# Shaping a minibinder against a UspA domain

The target is a UspA domain-containing protein from an unclassified Methanosphaera, and the sequence shown may be just one domain of it. The site spans an exposed β-strand and the helices on either side, mixing charged and hydrophobic side chains.

Target sequence: MYERILVLTDGSDNAKNAGIEAVKLAKKLDASVVITYIFDQRLATIANQEEEGQKFINAIKDYAIEENIGAEDLLIYGSRKNDVMIIARKSDVDLIVMARHGNTKNKSTLMGEFTEFVVKNIPLPVLLI

Starting minibinder, 85 residues: MDEILRLAAEFIRENGLPDTADAAEARDYGRRFIAYLREKNPGVLASGRYLLSGSPESFARSYLAARSLAARREFVERRARWLAD

Modelled complex:
């Protein structure tokens, strides 16, 4: 039974849409969501990344609050691939929801590199939107 | 119960779990919690493998979004584990 859902967002519209669907699912399942943005140092070029990451989380979290769904923020400074398994474990989640594609439009026609990594390597159910 | 969870339980015992909808109150509670952990275990925020952004604002938004006092307690305890690592 799914009780806590990890929502991974990279700030893209696709990730926001996936997060909204995760909240809708959580409402039907009487579950809560853990909305997560990872500062990836290898991609970090923007000052105020903490503030920007919080805005990306809030885009999904505001909907969860409107729908009276329990929500937790995770704003992590780390490495996406190296840290996602630890994040899933420490969050006590039993389902991951994420977009099929992230911010990169010119890399893959079917699935982003990070999304593929999660599906292949994380021993939890993953729902792709 | 490991040491960080003991400290979290101690903080909750001494300060309660505010049943509040006020963002400023939740931020102040979060600020006091983070300061408490730093005081009792000075290495907790300096040595983490994962740098959780521990801002009182981030704490407050999660705390306010928890839909019961039991959920708020669980959040405080999870956040303590994050800050300890």
């Amino acid at each position: 039974m799914y009780e806590r859902i990890l929502v991974l967002t990279d700030g893209s519209d696709n990730a926001k849409n996936a997060g909204i669907e995760a909240v809708k699912l959580a409402k039907k399942l009487d579950a809560s969501v853990v909305i997560t943005y990872i500062f990836d140092q290898r991609l970090a070029t923007i000052a105020n990344q903490e503030e920007e990451g919080q805005k990306f989380i809030n885009a999904i979290k505001d909907y969860a609050i409107e729908e009276n769904i329990g929500a937790e923020d995770l704003l992590i400074y780390g490495s996406r691939k190296n840290d996602v398994m630890i994040i899933a474990r420490k969050s006590d989640v039993d389902l991951i929801v994420m977009a099929r594609h992230g911010n990169t439009k010119n890399k893959s026609t079917l699935m982003g590199e990070f999304t593929e990594f999660v599906v292949k390597n994380i021993p939890l159910p993953v729902l792709l939107i | 119960m490991d040491e960080i969870l003991r400290l979290a339980a101690e903080f909750i015992r001494e300060n309660g779990l505010p049943d509040t909808a006020d963002a400023a109150e939740a931020r102040d509670y979060g600020r006091r919690f983070i300061a408490y952990l730093r005081e009792k275990n000075p290495g907790v925020l300096a040595s983490g493998r994962y740098l959780l952004s521990g801002s009182p604002e981030s704490f407050a938004r999660s705390y306010l979004a928890a839909r019961s006092l039991a959920a708020r307690r669980e959040f405080v305890e999870r956040r303590a584990r994050w800050l300890a690592d």

Nothing here is measured: the structures and the effects on binding are all computational predictions. At each step, a script makes substitutions in the parent, the best design so far. Substituted residues always belong to the binder, and the partners they touch belong to the target.

## Helices 3 and 4 and their connecting loop

Q: Step 1 puts lysine in place of Arg67, which hydrogen-bonds to the target's Asn68, and tryptophan in place of Phe75, which rests against Glu72. How does predicted binding compare with the parent's?

A: It is worse, and the binder cannot be placed with confidence. Tryptophan may be too bulky here, but either substitution could be responsible.

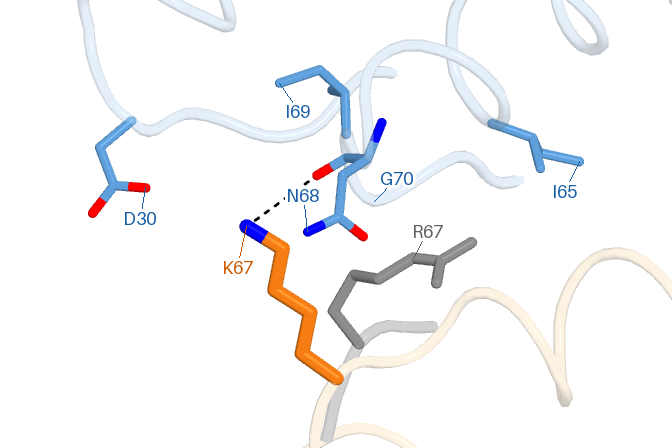
Lysine in place of Arg67 near the target's Asp30, Ile65 and Asn68, with the old side chain gray, the new one orange and target residues blue. In every panel, a dashed line is a polar contact in that particular model; the text goes by what most predictions agree on, which may be fewer bonds.

Q: Step 2 tries phenylalanine in place of Arg61, which salt-bridges to the target's Asp62 and hydrogen-bonds through its backbone to Lys61. It also puts glutamate in place of Arg67, the partner of Asn68. Is predicted binding weaker or stronger?

A: Much weaker, with no reliable pose. Removing two positive charges and adding a negative one probably suits this acidic surface poorly.

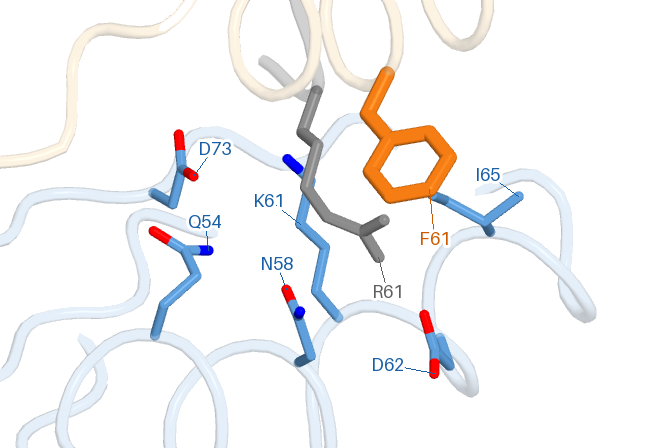
Phenylalanine in place of Arg61, near the target's Asn58, Lys61 and Asp62.

Q: Step 3 puts aspartate in place of Ser62, which touches the target's Glu72 and hydrogen-bonds to the backbone of Asp73. Is that predicted to be favourable or unfavourable?

A: Strongly unfavourable. No dependable binding mode emerges, plausibly because the new carboxylate is repelled by those two acidic residues.

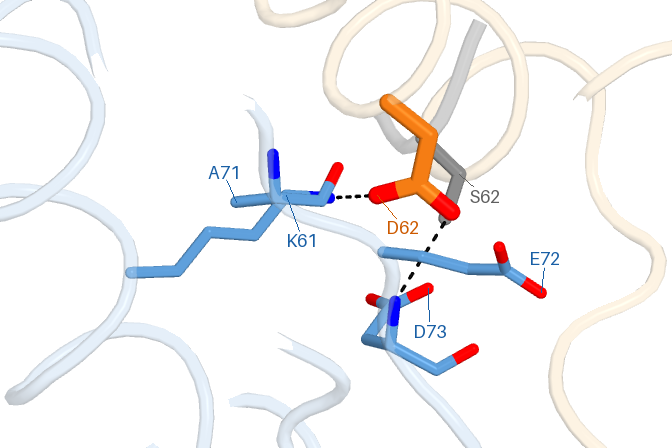
Aspartate in place of Ser62, near the target's Glu72 and Asp73.

## The loop along the target's strand

Q: Step 4 puts asparagine in place of Leu52, which lies against the target's Leu75. Does that hurt or help predicted binding?

A: It helps, and this design becomes the parent. Asn52 still touches Leu75 and adds hydrogen bonds to its backbone and to Gln54 and Asp73. The binder's Arg49 and Leu51 now pair backbone to backbone with Tyr77 and Leu75 respectively, while a few other contacts drop away. An amide can both donate and accept hydrogen bonds, which probably helps the loop settle along the strand.

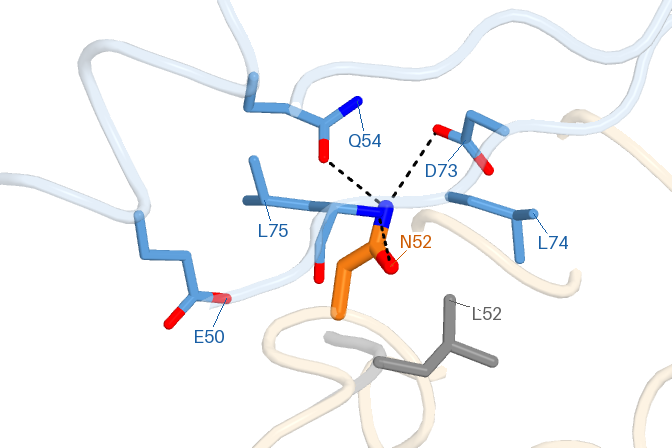
Asparagine in place of Leu52 near the target's Gln54, Asp73 and Leu75, with the old binder laid onto the new pose.

Q: Step 5 puts tryptophan in place of Arg49, which pairs with the target's Tyr77 and salt-bridges to Asp83. It also puts phenylalanine in place of Trp82, which nestles against Leu74, Ile87 and Lys90. How does the binder fare in the prediction?

A: Far worse than the parent. Trp49 makes no lasting contact, and the binder's Leu51 loses its pairing with Leu75. Phe82 keeps Leu74 and Lys90 but trades Ile87 for Ile76. Both a loosened loop and a smaller ring could contribute.

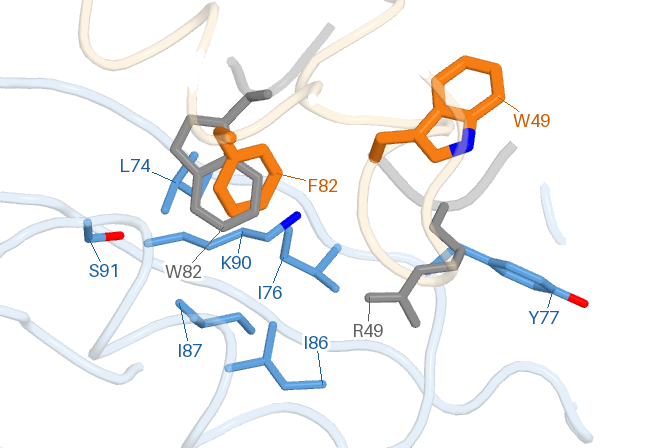
Phenylalanine in place of Trp82 and tryptophan in place of Arg49, with the target's Leu74, Tyr77, Ile87 and Lys90.

Q: Step 6 puts phenylalanine in place of Tyr50, which leans on the target's Ile76. Should we expect weaker or stronger binding?

A: The prediction is weaker. Phe50 still meets Ile76, while farther away the binder's Ser62 loses touch with Glu72. These contacts do not clearly explain the drop.

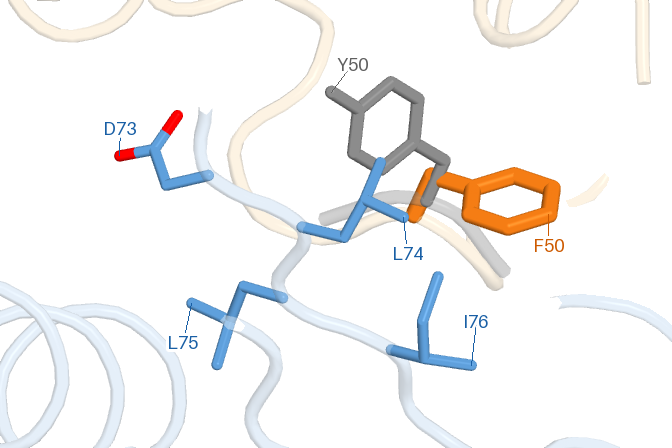
Phenylalanine in place of Tyr50, near the target's Leu75 and Ile76.

Q: Step 7 puts leucine in place of Arg49, the partner of the target's Tyr77 and Asp83. It adds glutamate in place of Arg61, which contacts Asn58, Lys61 and Asp62. Is the pair favourable or unfavourable for modelled binding?

A: Very unfavourable, and the pose becomes uncertain. Neither new side chain can form the old salt bridge, and Glu61 would probably repel the target's Asp62.

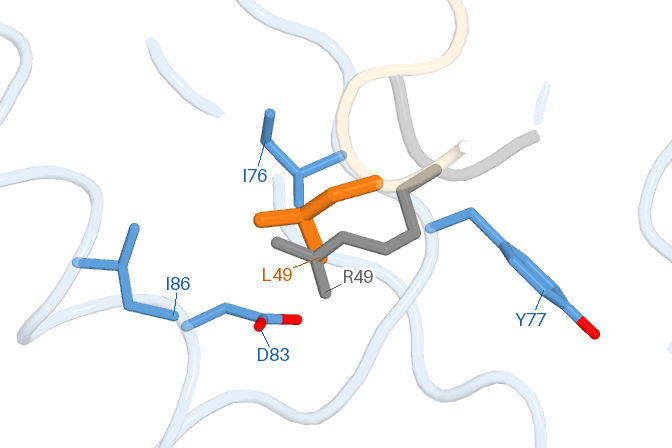
Leucine in place of Arg49, near the target's Tyr77 and Asp83.

## The face opposite Asn68 and Glu72

Q: Step 8 tries lysine in place of Arg67, which now only grazes the target's Asp30 and Asn68, and tyrosine in place of Phe75, which sits against Glu72. Is this expected to hurt or help binding?

A: It is predicted to help, and both substitutions carry forward. Lys67 rests on Asn68 and hydrogen-bonds to its backbone, while Tyr75 keeps the Glu72 contact. The contrast with step 1 suggests that tyrosine fits better than tryptophan, but the parent has also changed, and neither substitution is tested alone.

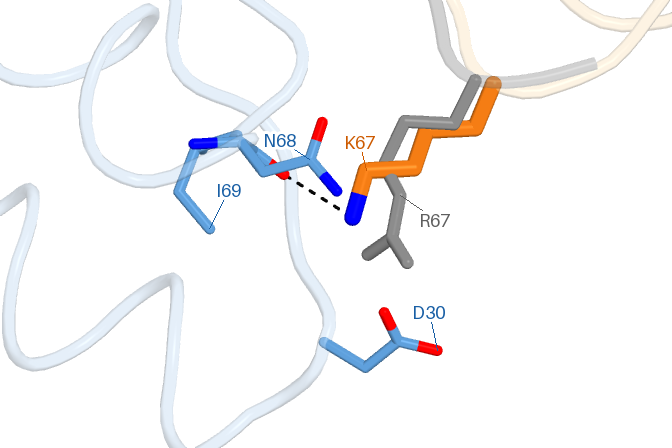
Lysine in place of Arg67, near the target's Asp30, Asn68 and Ile69.

Q: Step 9 puts glutamine in place of Arg61, which engages the target's Asn58, Lys61, Asp62 and Ile65. It also puts tyrosine in place of Ser62, which hydrogen-bonds to Lys61 and the Ala71 backbone and touches Glu72. How does computed binding compare?

A: It is far worse than the parent's, with no trustworthy placement. Glutamine lacks the charge for a salt bridge, and tyrosine may crowd a spot where serine fits closely.

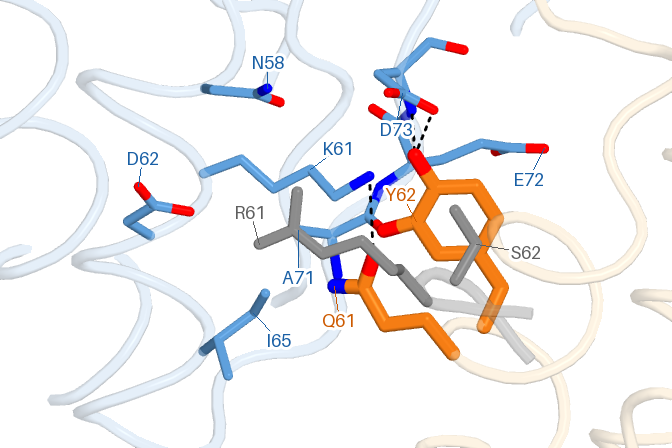
Tyrosine in place of Ser62 and glutamine in place of Arg61, near the target's Lys61, Asp62, Ala71 and Glu72.

Q: Step 10 puts lysine in place of Tyr75, whose ring lies against the target's Glu72. Is the modelled interaction weaker or stronger?

A: Much weaker, and the binder has no convincing position. A positive charge near glutamate sounds attractive, but a flexible lysine probably cannot replace the packing of a suitably sized ring.

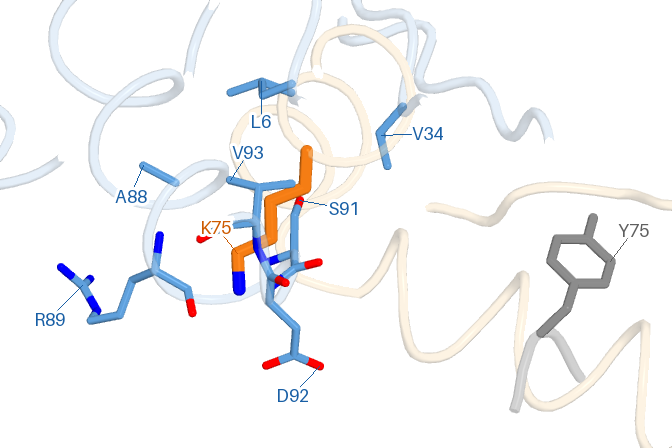
Lysine in place of Tyr75 near the target's Val34, Ser91 and Asp92, with the variant laid onto the parent's pose.

## From the loop into helix 3

Q: Step 11 puts phenylalanine in place of Tyr50, still against the target's Ile76, and proline in place of Ser58, which hydrogen-bonds to Asp73. Is the predicted effect favourable or unfavourable?

A: Favourable, so both enter the parent. Phe50 keeps Ile76, and the backbone of Pro58 hydrogen-bonds to the target's Lys61. The binder's Arg49 gains another bond to the Tyr77 backbone, while Asn52 lets go of Asp73 and Leu75. Proline may stiffen this part of helix 3. Phe50 alone did worse in step 6, but on a different parent, so the credit remains unassigned.

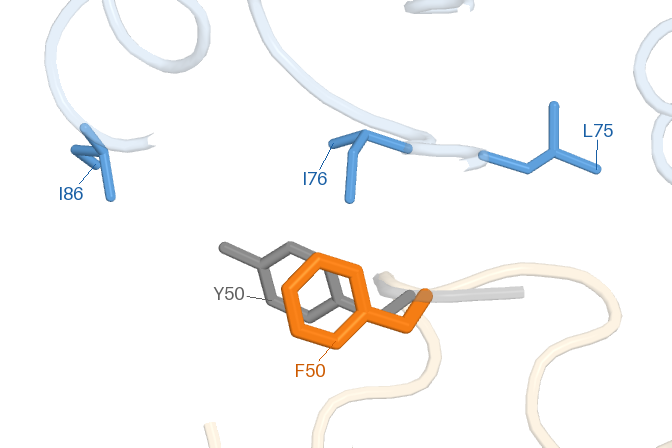
Phenylalanine in place of Tyr50, near the target's Leu75, Ile76 and Ile86.

Q: Step 12 puts leucine in place of Arg49, which holds the target's Tyr77 and Asp83, and tryptophan in place of Phe59, which has no regular target contact. Does this hurt or help in the model?

A: It hurts badly. Leu49 only brushes Leu75 and Ile76, and Trp59 finds no steady partner. Losing the arginine's bonds is a likely cause, though tryptophan could also disturb the binder's own fold.

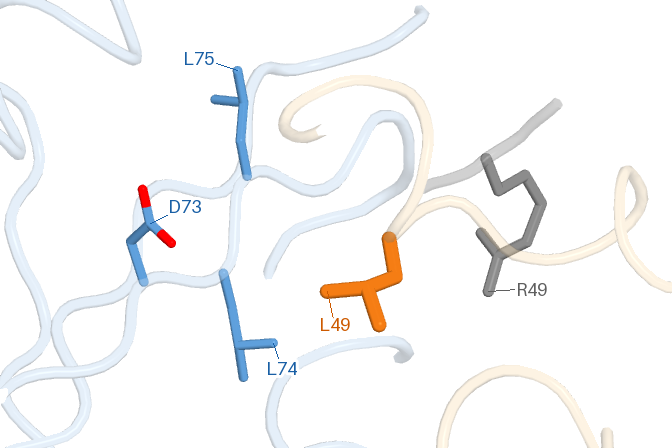
Leucine in place of Arg49 near the target's Asp73, Leu74 and Leu75, with the old binder laid onto the new pose.

## Charged contacts and the strand-side loop

Q: Step 13 puts glutamine in place of Arg78, which salt-bridges to the target's Glu72 and lies against the like-charged Arg4. It adds asparagine in place of Asp85, which salt-bridges to Lys90. How does predicted binding compare with the parent's?

A: It is far worse. Gln78 hardly reaches Arg4 or Glu72, and Asn85 keeps only a hydrogen bond to Lys90. The binder's Arg79 picks up Glu72, but apparently cannot make up for both lost ion pairs.

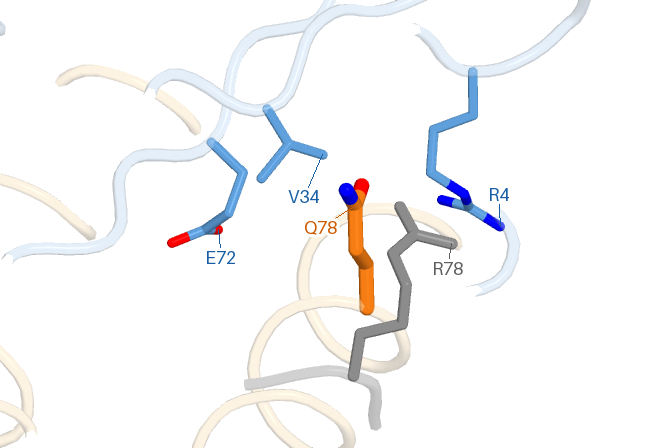
Glutamine in place of Arg78, near the target's Arg4, Val34 and Glu72.

Q: Step 14 puts leucine in place of Arg61, which contacts the target's Asn58, Asp62 and Ile65, and arginine in place of Lys67, which bonds to the Asn68 backbone. Is computed binding weaker or stronger?

A: Much weaker, leaving the pose unresolved. Earlier parents dock well with Arg67, so suspicion falls on Leu61, which cannot pair with Asp62.

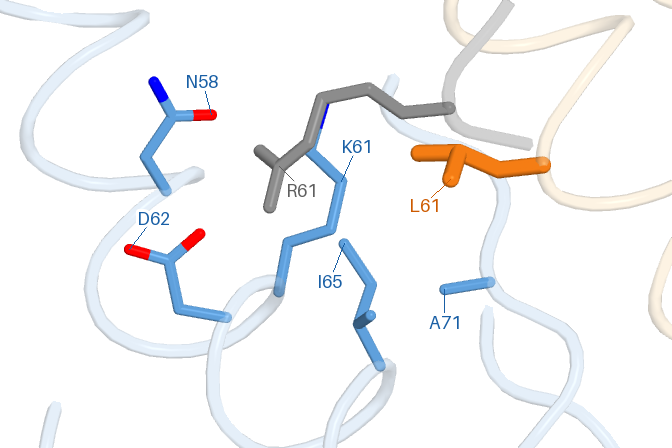
Leucine in place of Arg61, near the target's Asn58, Asp62 and Ile65.

Q: Step 15 puts leucine in place of Phe50, which rests on the target's Ile76. Is that favourable or unfavourable for predicted binding?

A: Neither; it looks about neutral, and the parent stays. Leu50 skims Leu74, Leu75 and Ile76, and the binder's Arg49 loses its extra bond to Tyr77. A ring seems dispensable here.

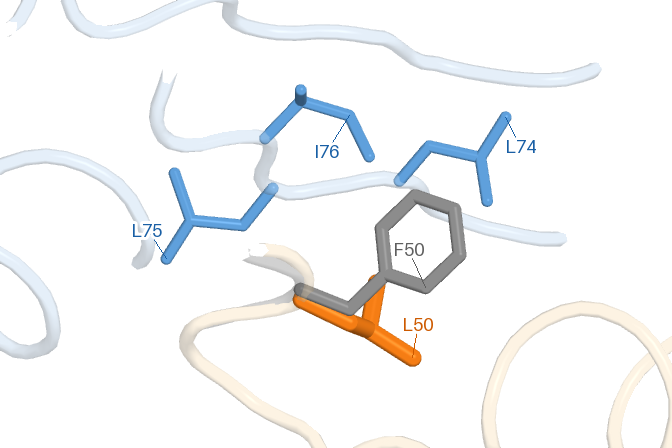
Leucine in place of Phe50, near the target's Leu74, Leu75 and Ile76.

Q: Step 16 puts aspartate in place of Ala21, which has no steady target contact, and phenylalanine in place of Asn52, which hydrogen-bonds to the target's Glu50 and Gln54. Does that hurt or help predicted binding?

A: It hurts. Asp21 gains no partner, Phe52 makes only glancing contact with Glu50 and Leu75, and the binder's Arg49 loses its extra Tyr77 bond. This fits the polar preference suggested by step 4, though Asp21 may contribute.

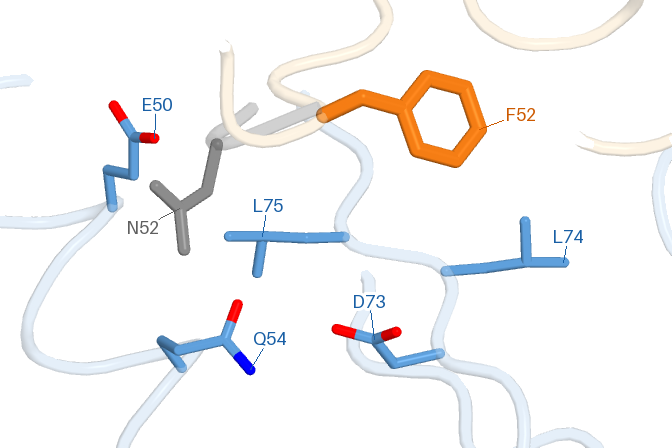
Phenylalanine in place of Asn52, near the target's Glu50, Gln54 and Leu75.

## What this target wants

The best design comes from step 11 and carries Phe50, Asn52, Pro58, Lys67 and Tyr75. It is predicted to bind far better than the start, with a confidently modelled interface.

Final sequence: MDEILRLAAEFIRENGLPDTADAAEARDYGRRFIAYLREKNPGVLASGRFLNSGSPEPFARSYLAAKSLAARREYVERRARWLAD

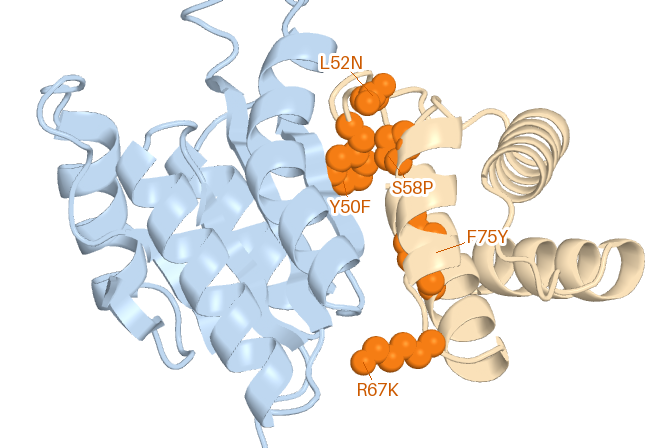
The final complex, with the target pale blue, the binder pale orange and the side chains that differ from the start as orange spheres.

The predictions favor a loop that pairs with the target's strand, through binder Arg49 and Leu51 opposite Tyr77 and Leu75. Polar asparagine suits binder position 52, the only improvement shown by a single substitution. Position 50 accepts phenylalanine or leucine, and Pro58 and Lys67 each arrive in a successful pair.

They also favor keeping the salt bridges: binder Arg49 to Asp83, Arg61 to Asp62, Arg78 to Glu72 and Asp85 to Lys90. Every variant that replaces one of these binder residues does far worse, though always alongside a second substitution. The binder's Arg79 and Arg81 add untested bridges to Asp73 and Asp92.

For packing, the models favor tyrosine or phenylalanine at binder position 75 against the target's Glu72, and Trp82 over Leu74 and Ile87. Position 62 appears to need something small and neutral, such as serine. The clearest things to avoid are aspartate at 62 and lysine at 75, each of which sharply weakens predicted binding on its own.